# Variants of a nanobody against the YcgL domain protein C8D91_2261

The starting design is a 123-residue nanobody that sits against its target with all three CDR loops and part of its framework. The target is the YcgL domain-containing protein C8D91_2261 from Gammaproteobacteria, or possibly one domain of it.

Target sequence: MICYVYRSEKKQGAYLYLARGKSLEDVPEELMSTLGSCVQVMQLNLAKRNKLASQNIEQVKENLVAQGYHLQLPPKISTDVINYGA

Starting design: DVQLVESGGGLVQPGGSLRLSCAASGFAVIDLVMGWFRQAPGKEREFIGGIRENQGLLYYAVSVKGRFTISRDNSKNTLYLQMNSLRPEDTAVYYCAAVFDGDVTEEEDYDYWGQGTLVTVSS

Predicted structure:
Amino acid sequence: MICYVYRSEKKQGAYLYLARGKSLEDVPEELMSTLGSCVQVMQLNLAKRNKLASQNIEQVKENLVAQGYHLQLPPKISTDVINYGA
Amino acid sequence: DVQLVESGGGLVQPGGSLRLSCAASGFAVIDLVMGWFRQAPGKEREFIGGIRENQGLLYYAVSVKGRFTISRDNSKNTLYLQMNSLRPEDTAVYYCAAVFDGDVTEEEDYDYWGQGTLVTVSS
């Protein structure tokens, strides 16, 4: 499953996934008002991924099939340094 | 297509400093999870630090915390690794890696890898 990833320029850290053959016009107007301008930043092949780190990949696939888009909201994360132990 | 090119490796004495660069093309560094890994001779590659694409949240391995600093220059599309207080055990080939929405610490999540730059710390 190939999708196209867009970065919201208004909502920092938000990304919008579009199914192949869909456009920003297929996304609800209320959501586009929140996201503002969106710029396509990459193409993603979900069939080549077992998981996404911040998203349930199966939910992303279901949303793309059911509605043609998926919204990734920015997580509520501080800019703190996090230690990774050996 | 995505390319990552590391530079800045070399020979340095213990206690010295070195700054590595990872120049990226084919995407904006702000949109990807990026990490630094290293592989010493005869050892498995290990995560040393990384940065998430959202708010730029930084991660460091305990072995390098306080000595290494990761930064990102979006205008140059480049990731940096500043290495201070270098020790002989920091000798390794250092790799830059990137992925969209991957676990920053999980080597297997990364799709894009540079070819590496050698850092040698010896007296």

In and just after CDR2, binder L58, Y60 and V62 make backbone hydrogen bonds to the target strand that holds I82 and Y84. Binder L57 lies against target I77, T79 and I82, while binder F47 and T105 meet target Y84. In CDR1, D31 pairs with target R7 and Y15. In CDR3, F100 rests among target V5, Y15, Y17, M42 and L44, and its neighbour D101 lies along the target loop from R49 to S54.

All structures and outcomes here are a model's predictions, and none has been measured.

1. For the variant with D to F at position 101, the predicted affinity declines sharply. Binder D101 hydrogen-bonds to both the side chain and the backbone of target S54, and a phenyl ring can do neither. The model cannot place this variant reliably, so its contacts are unknown, but losing those bonds is a plausible cause.

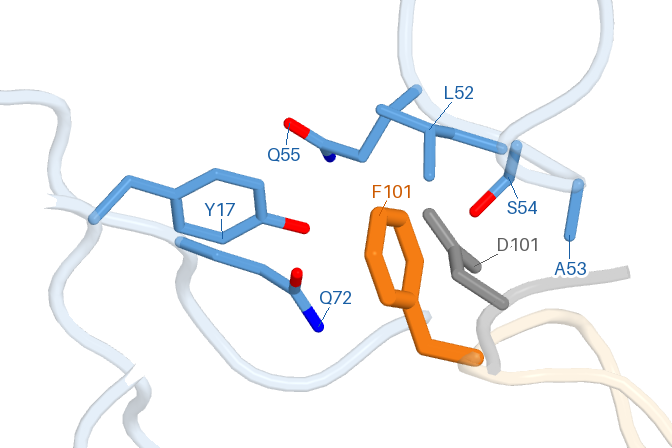
D to F at position 101, with the old side chain in gray, the new one in orange, and target residues including L52, A53 and S54 in blue. Here and below, any dashes link polar atoms that lie close in one sampled model; the text goes by what most predictions agree on, which may be fewer bonds.

2. In terms of binding the target, D to L at position 101 presumably makes the binder far inferior to the starting design, which is still the best so far. Leucine is closer to aspartate in shape, yet again no dependable binding mode emerges. This suggests that target S54 needs a polar partner, and that the ring's bulk was not the only problem.

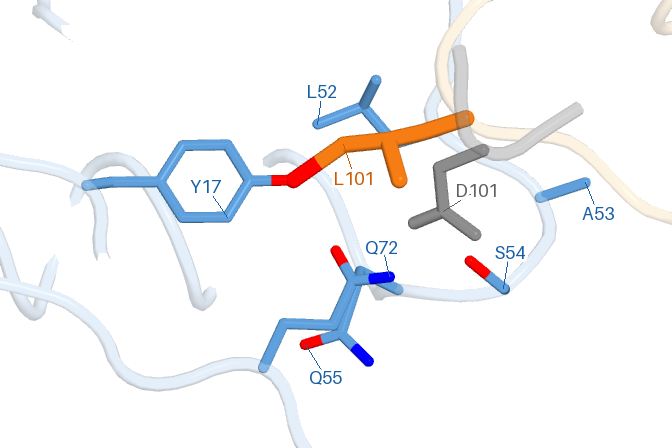
D to L at position 101, shown with target Y17, L52, A53, S54, Q55 and Q72.

3. When you swap D to Y at position 111, predicted affinity for the target holds about level. This CDR3 aspartate only grazes target R49, and the tyrosine grazes target K48 instead. One marginal contact replaces another, and the swap is not kept.

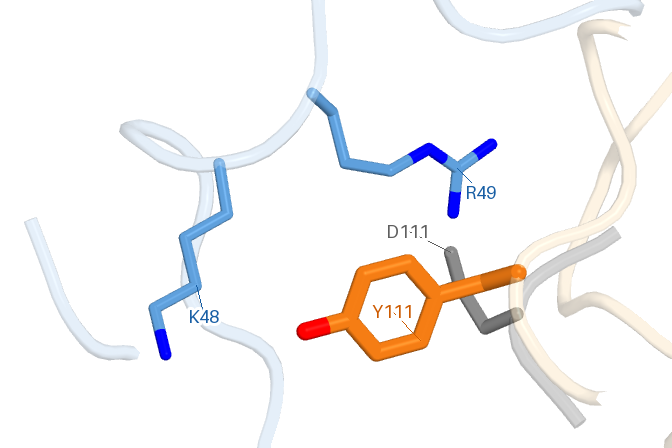
D to Y at position 111, beside target K48 and R49.

4. In silico, the affinity of the variant with D to I at position 31 declines steeply relative to the best design so far. Binder D31 forms a salt bridge with target R7, hydrogen-bonds to target Y15 and rests against target V41. The variant has no trustworthy placement on the target, probably because isoleucine can supply neither the charge nor the hydrogen bond.

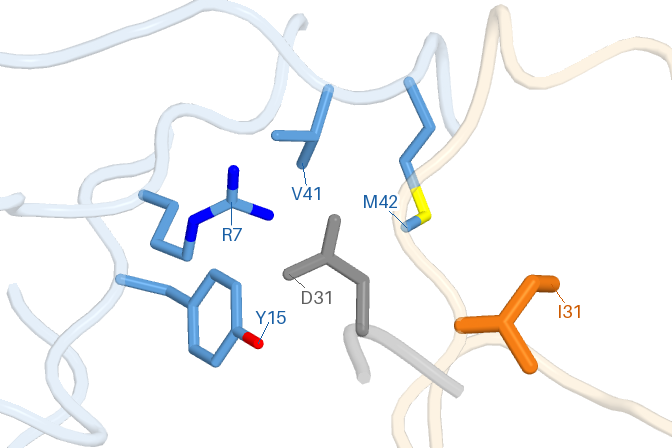
D to I at position 31, with the variant laid onto the earlier design's pose beside target R7, Y15, V41 and M42.

5. If the binder takes on G to E at position 102, its engagement with the target will likely be impaired. Binder G102 makes only glancing contact with target R49 and A53, and the model finds no convincing arrangement with glutamate there. The nearby arginine might seem to invite an acid, but CDR3 may need glycine's small size or backbone freedom at this point.

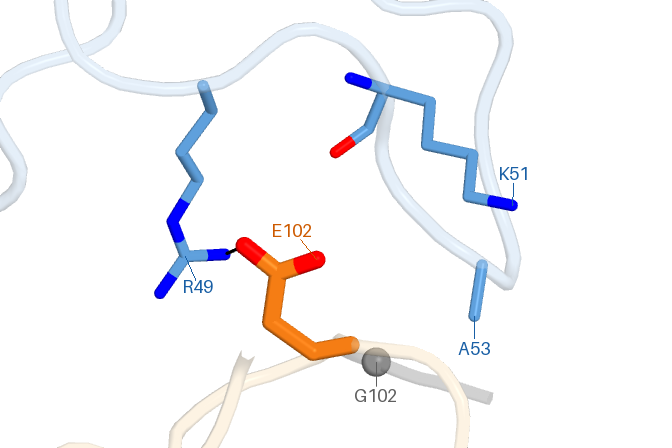
G to E at position 102, near target R49, K51 and A53.

6. For the variant with T to V at position 105, the predicted affinity improves. Both side chains lie against target Y84. Valine keeps threonine's branched shape but has a methyl in place of the hydroxyl, which probably suits the aromatic ring better. Binder L58 also gains contact with target V81. This becomes the best design so far, and V105 is carried forward.

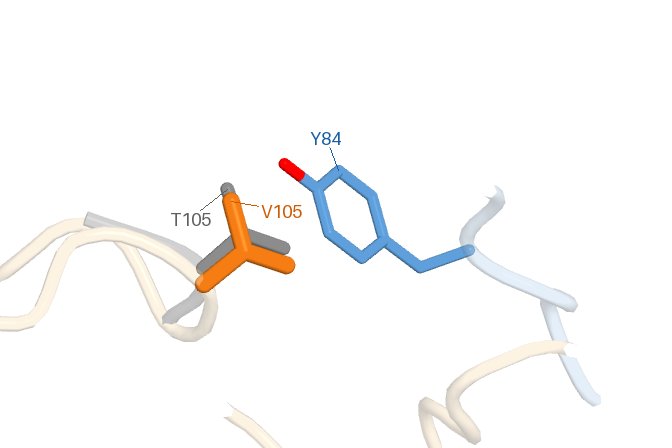
T to V at position 105, next to target Y84.

7. In terms of predicted binding, V to I at position 29 leaves the binder on par with the best design so far. Neither residue at this CDR1 position has a lasting contact with the target. Elsewhere, binder I30 picks up target R7 and binder Q55 picks up target P75, to no evident benefit. Valine stays.

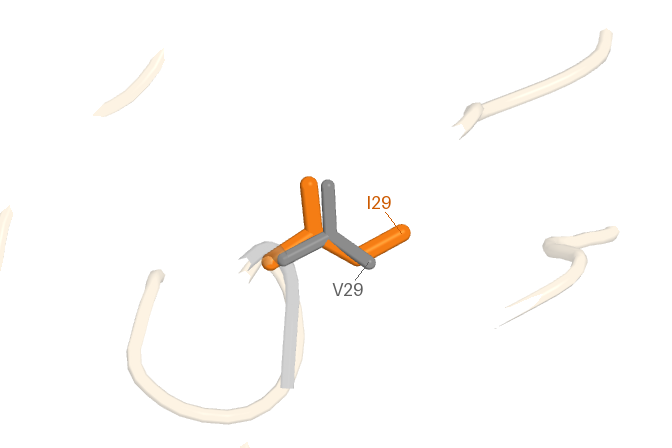
V to I at position 29, with no target residue close enough to draw.

8. When you swap Q to G at position 55 of the binder, modelled affinity holds. The CDR2 glutamine only brushes target I77, and glycine gives up even that. Binder F27 also loses the contact it has by now with target M42. The glutamine side chain appears dispensable, but removing it gains nothing, and the swap is set aside.

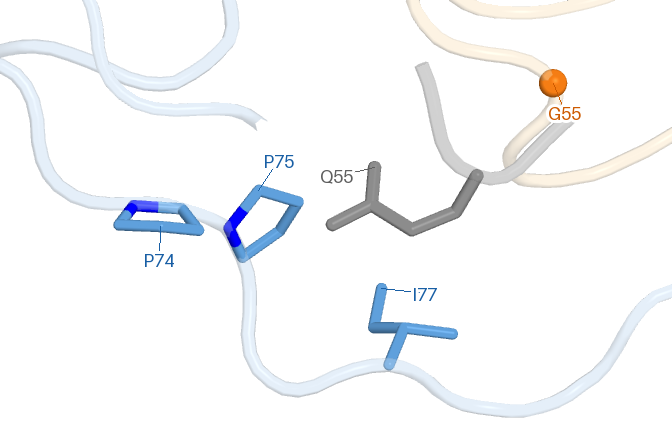
Q to G at position 55, near target P74, P75 and I77.

9. In silico, affinity with D to I at position 103 declines relative to the best design so far. Binder D103 sits at the edge of the interface, just reaching target A53, and isoleucine makes only faint contact with target K51 and A53. A salt bridge appears between binder D111 and target R49 but does not make up the loss. The cost may come from trading an acid for a poorly buried hydrophobic group near a lysine.

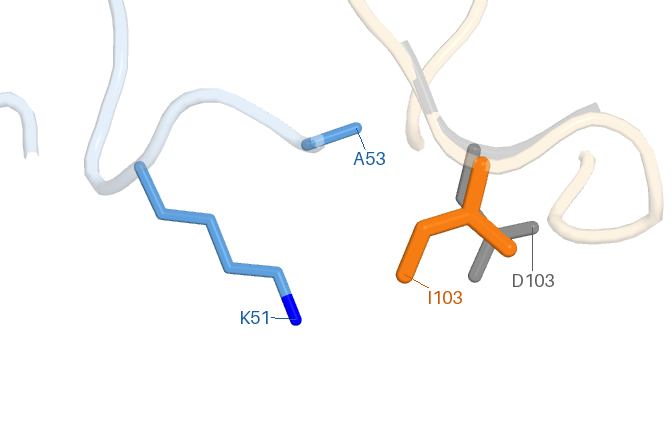
D to I at position 103, beside target K51 and A53.

10. If the binder takes on Q to I at position 55, its engagement with the target will likely be preserved. Isoleucine settles against target P75, whereas glutamine skims target I77. With glycine, glutamine and isoleucine all faring alike, this position seems to contribute little, and glutamine remains.

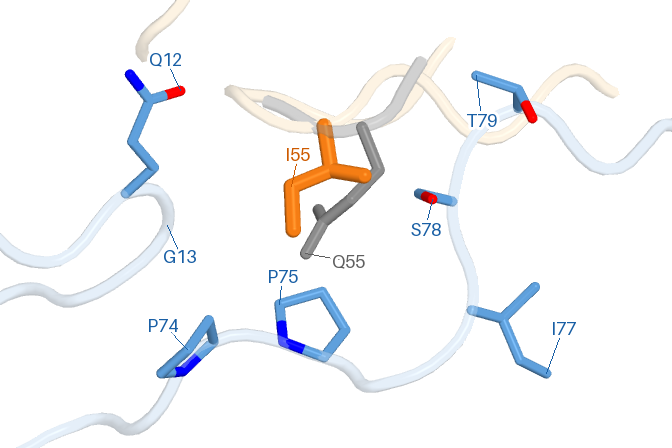
Q to I at position 55, with target residues including P74, P75 and I77.

11. For the variant with F to Y at position 27, the computed affinity improves. The CDR1 ring still lies on target M42, and the residue now also hydrogen-bonds to the backbone of target Q43. Tyrosine differs only by its hydroxyl, so the gain plausibly comes from adding a polar bond while keeping the packing. Y27 joins V105 in the best design so far.

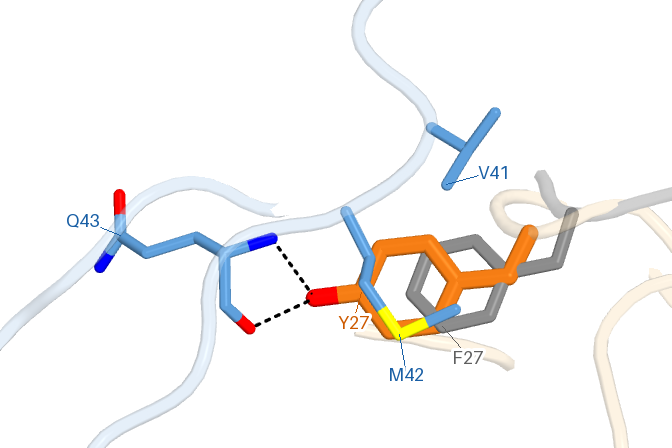
F to Y at position 27, alongside target V41, M42 and Q43.

12. In terms of binding the target, V to I at position 29, now made alongside Y27, presumably leaves the binder inferior to the best design so far. The position still has no stable contact of its own. However, target Y15 loses both its packing with binder F100 and a hydrogen bond that binder N54 now provides. The larger side chain may shift the surrounding loops. The same swap is neutral in variant 7, so tolerance in one background need not carry over to another.

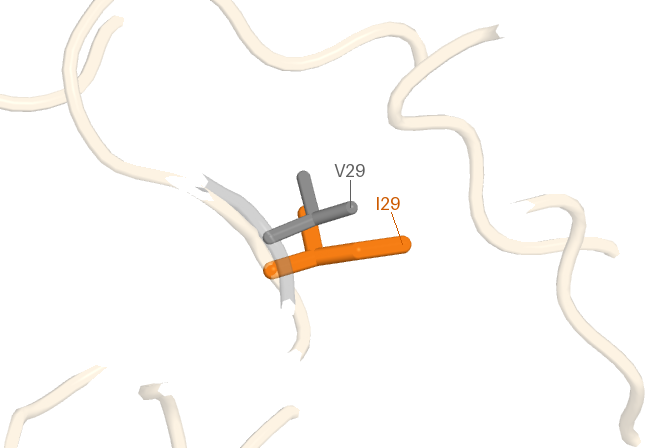
V to I at position 29, where no target residue lies near enough to be shown.

13. When you swap D to Y at position 103, predicted affinity falls a long way. Tyrosine presses against target K51 and A53, where aspartate hardly reaches the latter. Binder Y27, R52 and N54 also gain contacts with target V41, S54 and P75, respectively. Yet the hydrogen bonds from binder Y27 to target Q43 and from binder N54 to target Y15 disappear. The ring may nudge the binder out of its preferred seat, and as in variant 9 the acid itself may be missed.

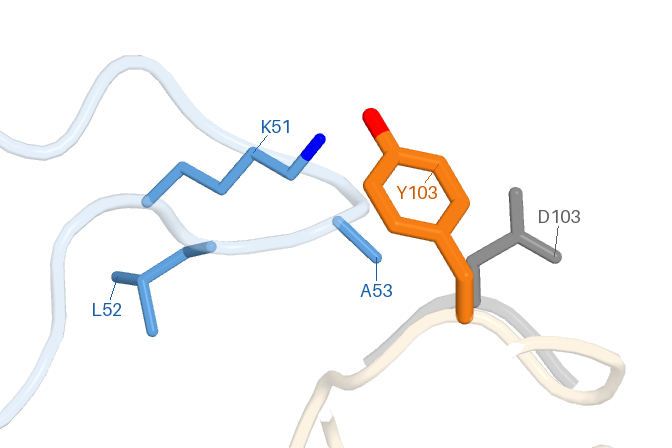
D to Y at position 103, with target K51, L52 and A53.

14. In silico, the affinity of the variant with L to T at position 57 improves over the best design so far. Although binder L57 touches the target in the starting design, it has no persistent contact by this stage. Threonine rests against target I82. It is smaller, more polar and favors extended backbone, so it may also steady the strand pairing that begins at binder L58. T57 is carried forward with Y27 and V105.

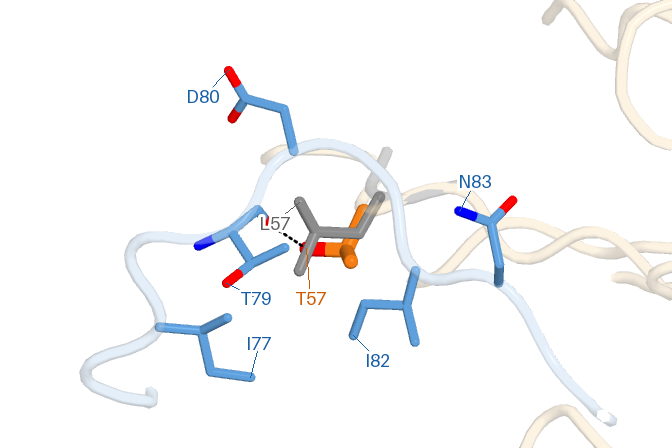
L to T at position 57, near target I77, T79, D80, I82 and N83.

15. If the binder takes on V to I at position 105, its engagement with the target will likely be maintained. Isoleucine meets target Y84 as valine does. A branched nonpolar side chain seems sufficient here, with no reward for the extra carbon, and valine is retained.

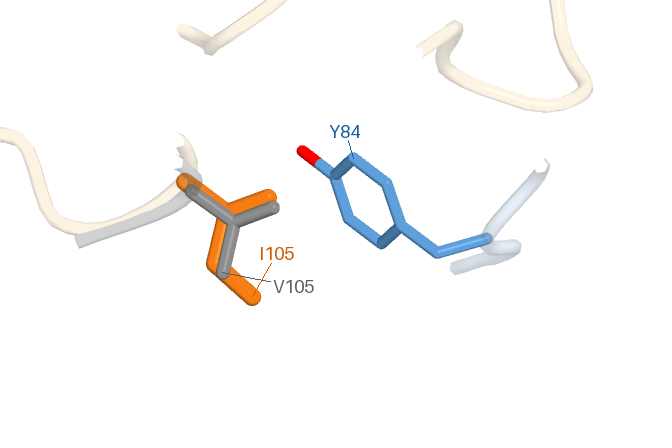
V to I at position 105, beside target Y84.

16. For the variant with N to Y at position 54, the predicted affinity holds steady. The asparagine's hydrogen bond to target Y15 gives way to one with target Q12, and the ring lies against target R7, Q12 and G13. Binder E53 also reaches target Y15, and binder Q55 reaches target P75. The gains may simply offset the lost bond, and the swap is not adopted.

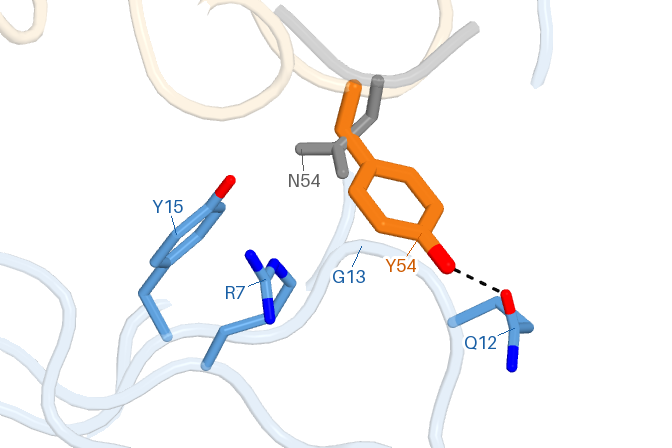
N to Y at position 54, among target R7, Q12, G13 and Y15.

17. In terms of predicted binding, L to I at position 32 makes the binder inferior to the best design so far. Either side chain only grazes target M42, while binder D31 gains packing with target R7 and binder N54 with target G13. These contacts do not explain the decline. Leucine stays.

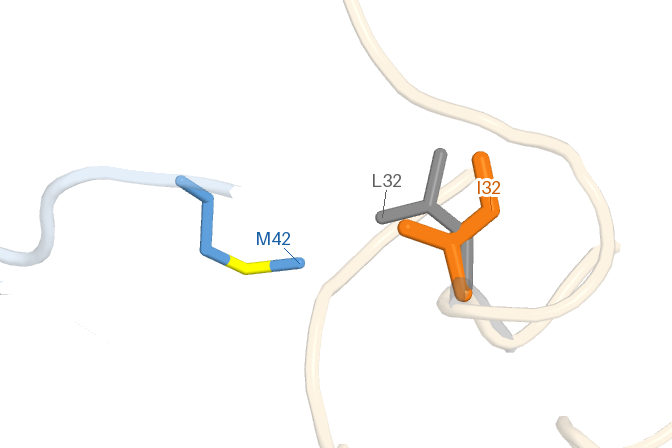
L to I at position 32, near target M42.

18. When you put D to L at position 101 into the best design so far, expected affinity falls sharply. Unlike variant 2, this one has contacts to inspect. Leucine keeps the backbone hydrogen bonds to target R49 and A53 and lies against target L52 and Q72, but the bonds to target S54 are gone. Binder Y27 also loses its bond to target Q43. A new salt bridge from binder D109 to target K51 and a contact between binder N54 and target G13 do not compensate. Every swap tried here is consistent with aspartate's polar bonds mattering more than hydrophobic packing.

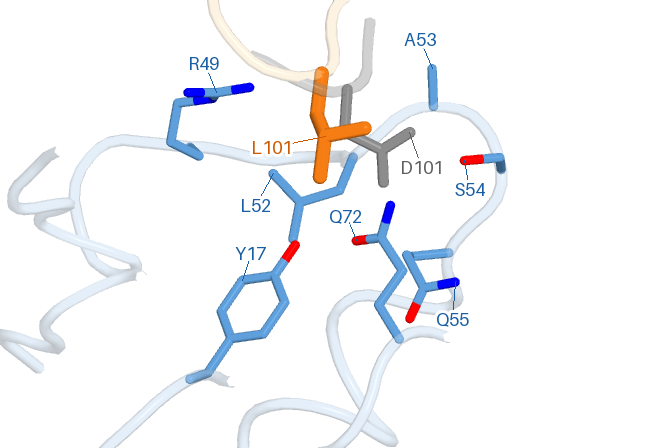
D to L at position 101, with target residues including R49, L52, A53, S54 and Q72.

The best design overall is variant 14, which carries F to Y at position 27, L to T at position 57 and T to V at position 105. It is predicted to bind far better than the starting design, although confidence in its modelled interface is only moderate.

Final design: DVQLVESGGGLVQPGGSLRLSCAASGYAVIDLVMGWFRQAPGKEREFIGGIRENQGTLYYAVSVKGRFTISRDNSKNTLYLQMNSLRPEDTAVYYCAAVFDGDVVEEEDYDYWGQGTLVTVSS

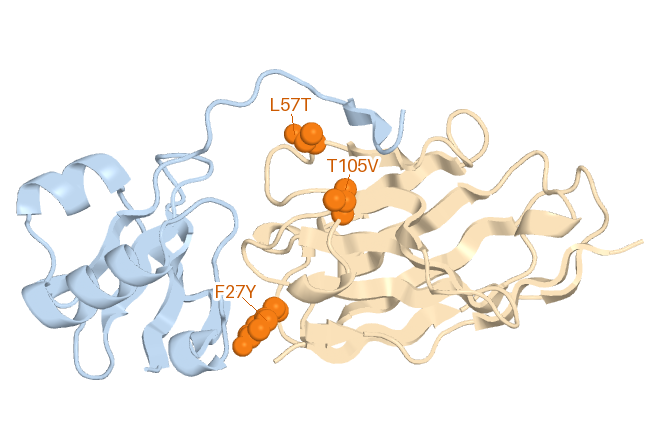
The whole final complex, with the target in pale blue, the binder in pale orange, and the side chains that differ from the start as orange spheres.

The predictions favor a binder with aspartate at position 31, facing target R7 and Y15, and at position 101, facing target S54. The modelled interface also rests on binder F100 in the hydrophobic patch around target Y17 and M42, and on the backbone pairing of binder L58, Y60 and V62 with target residues from D80 to Y84, though no variant tests these positions. Around this core, modest changes do best: a tyrosine at 27 that both packs and hydrogen-bonds, a compact threonine at 57 beside target I82, and valine or isoleucine at 105 against target Y84.

The predictions argue against hydrophobic replacements for the binder's aspartates at 31, 101 and 103, and for keeping binder G102, L32 and V29 even though they make little or no contact. Binder positions 54, 55 and 111 tolerate the swaps tried without benefiting, although D111 forms a salt bridge with target R49 in the final design and may be less free there. Above all, the predictions favor keeping the polar bonds to target R7 and S54 over trading them for added packing.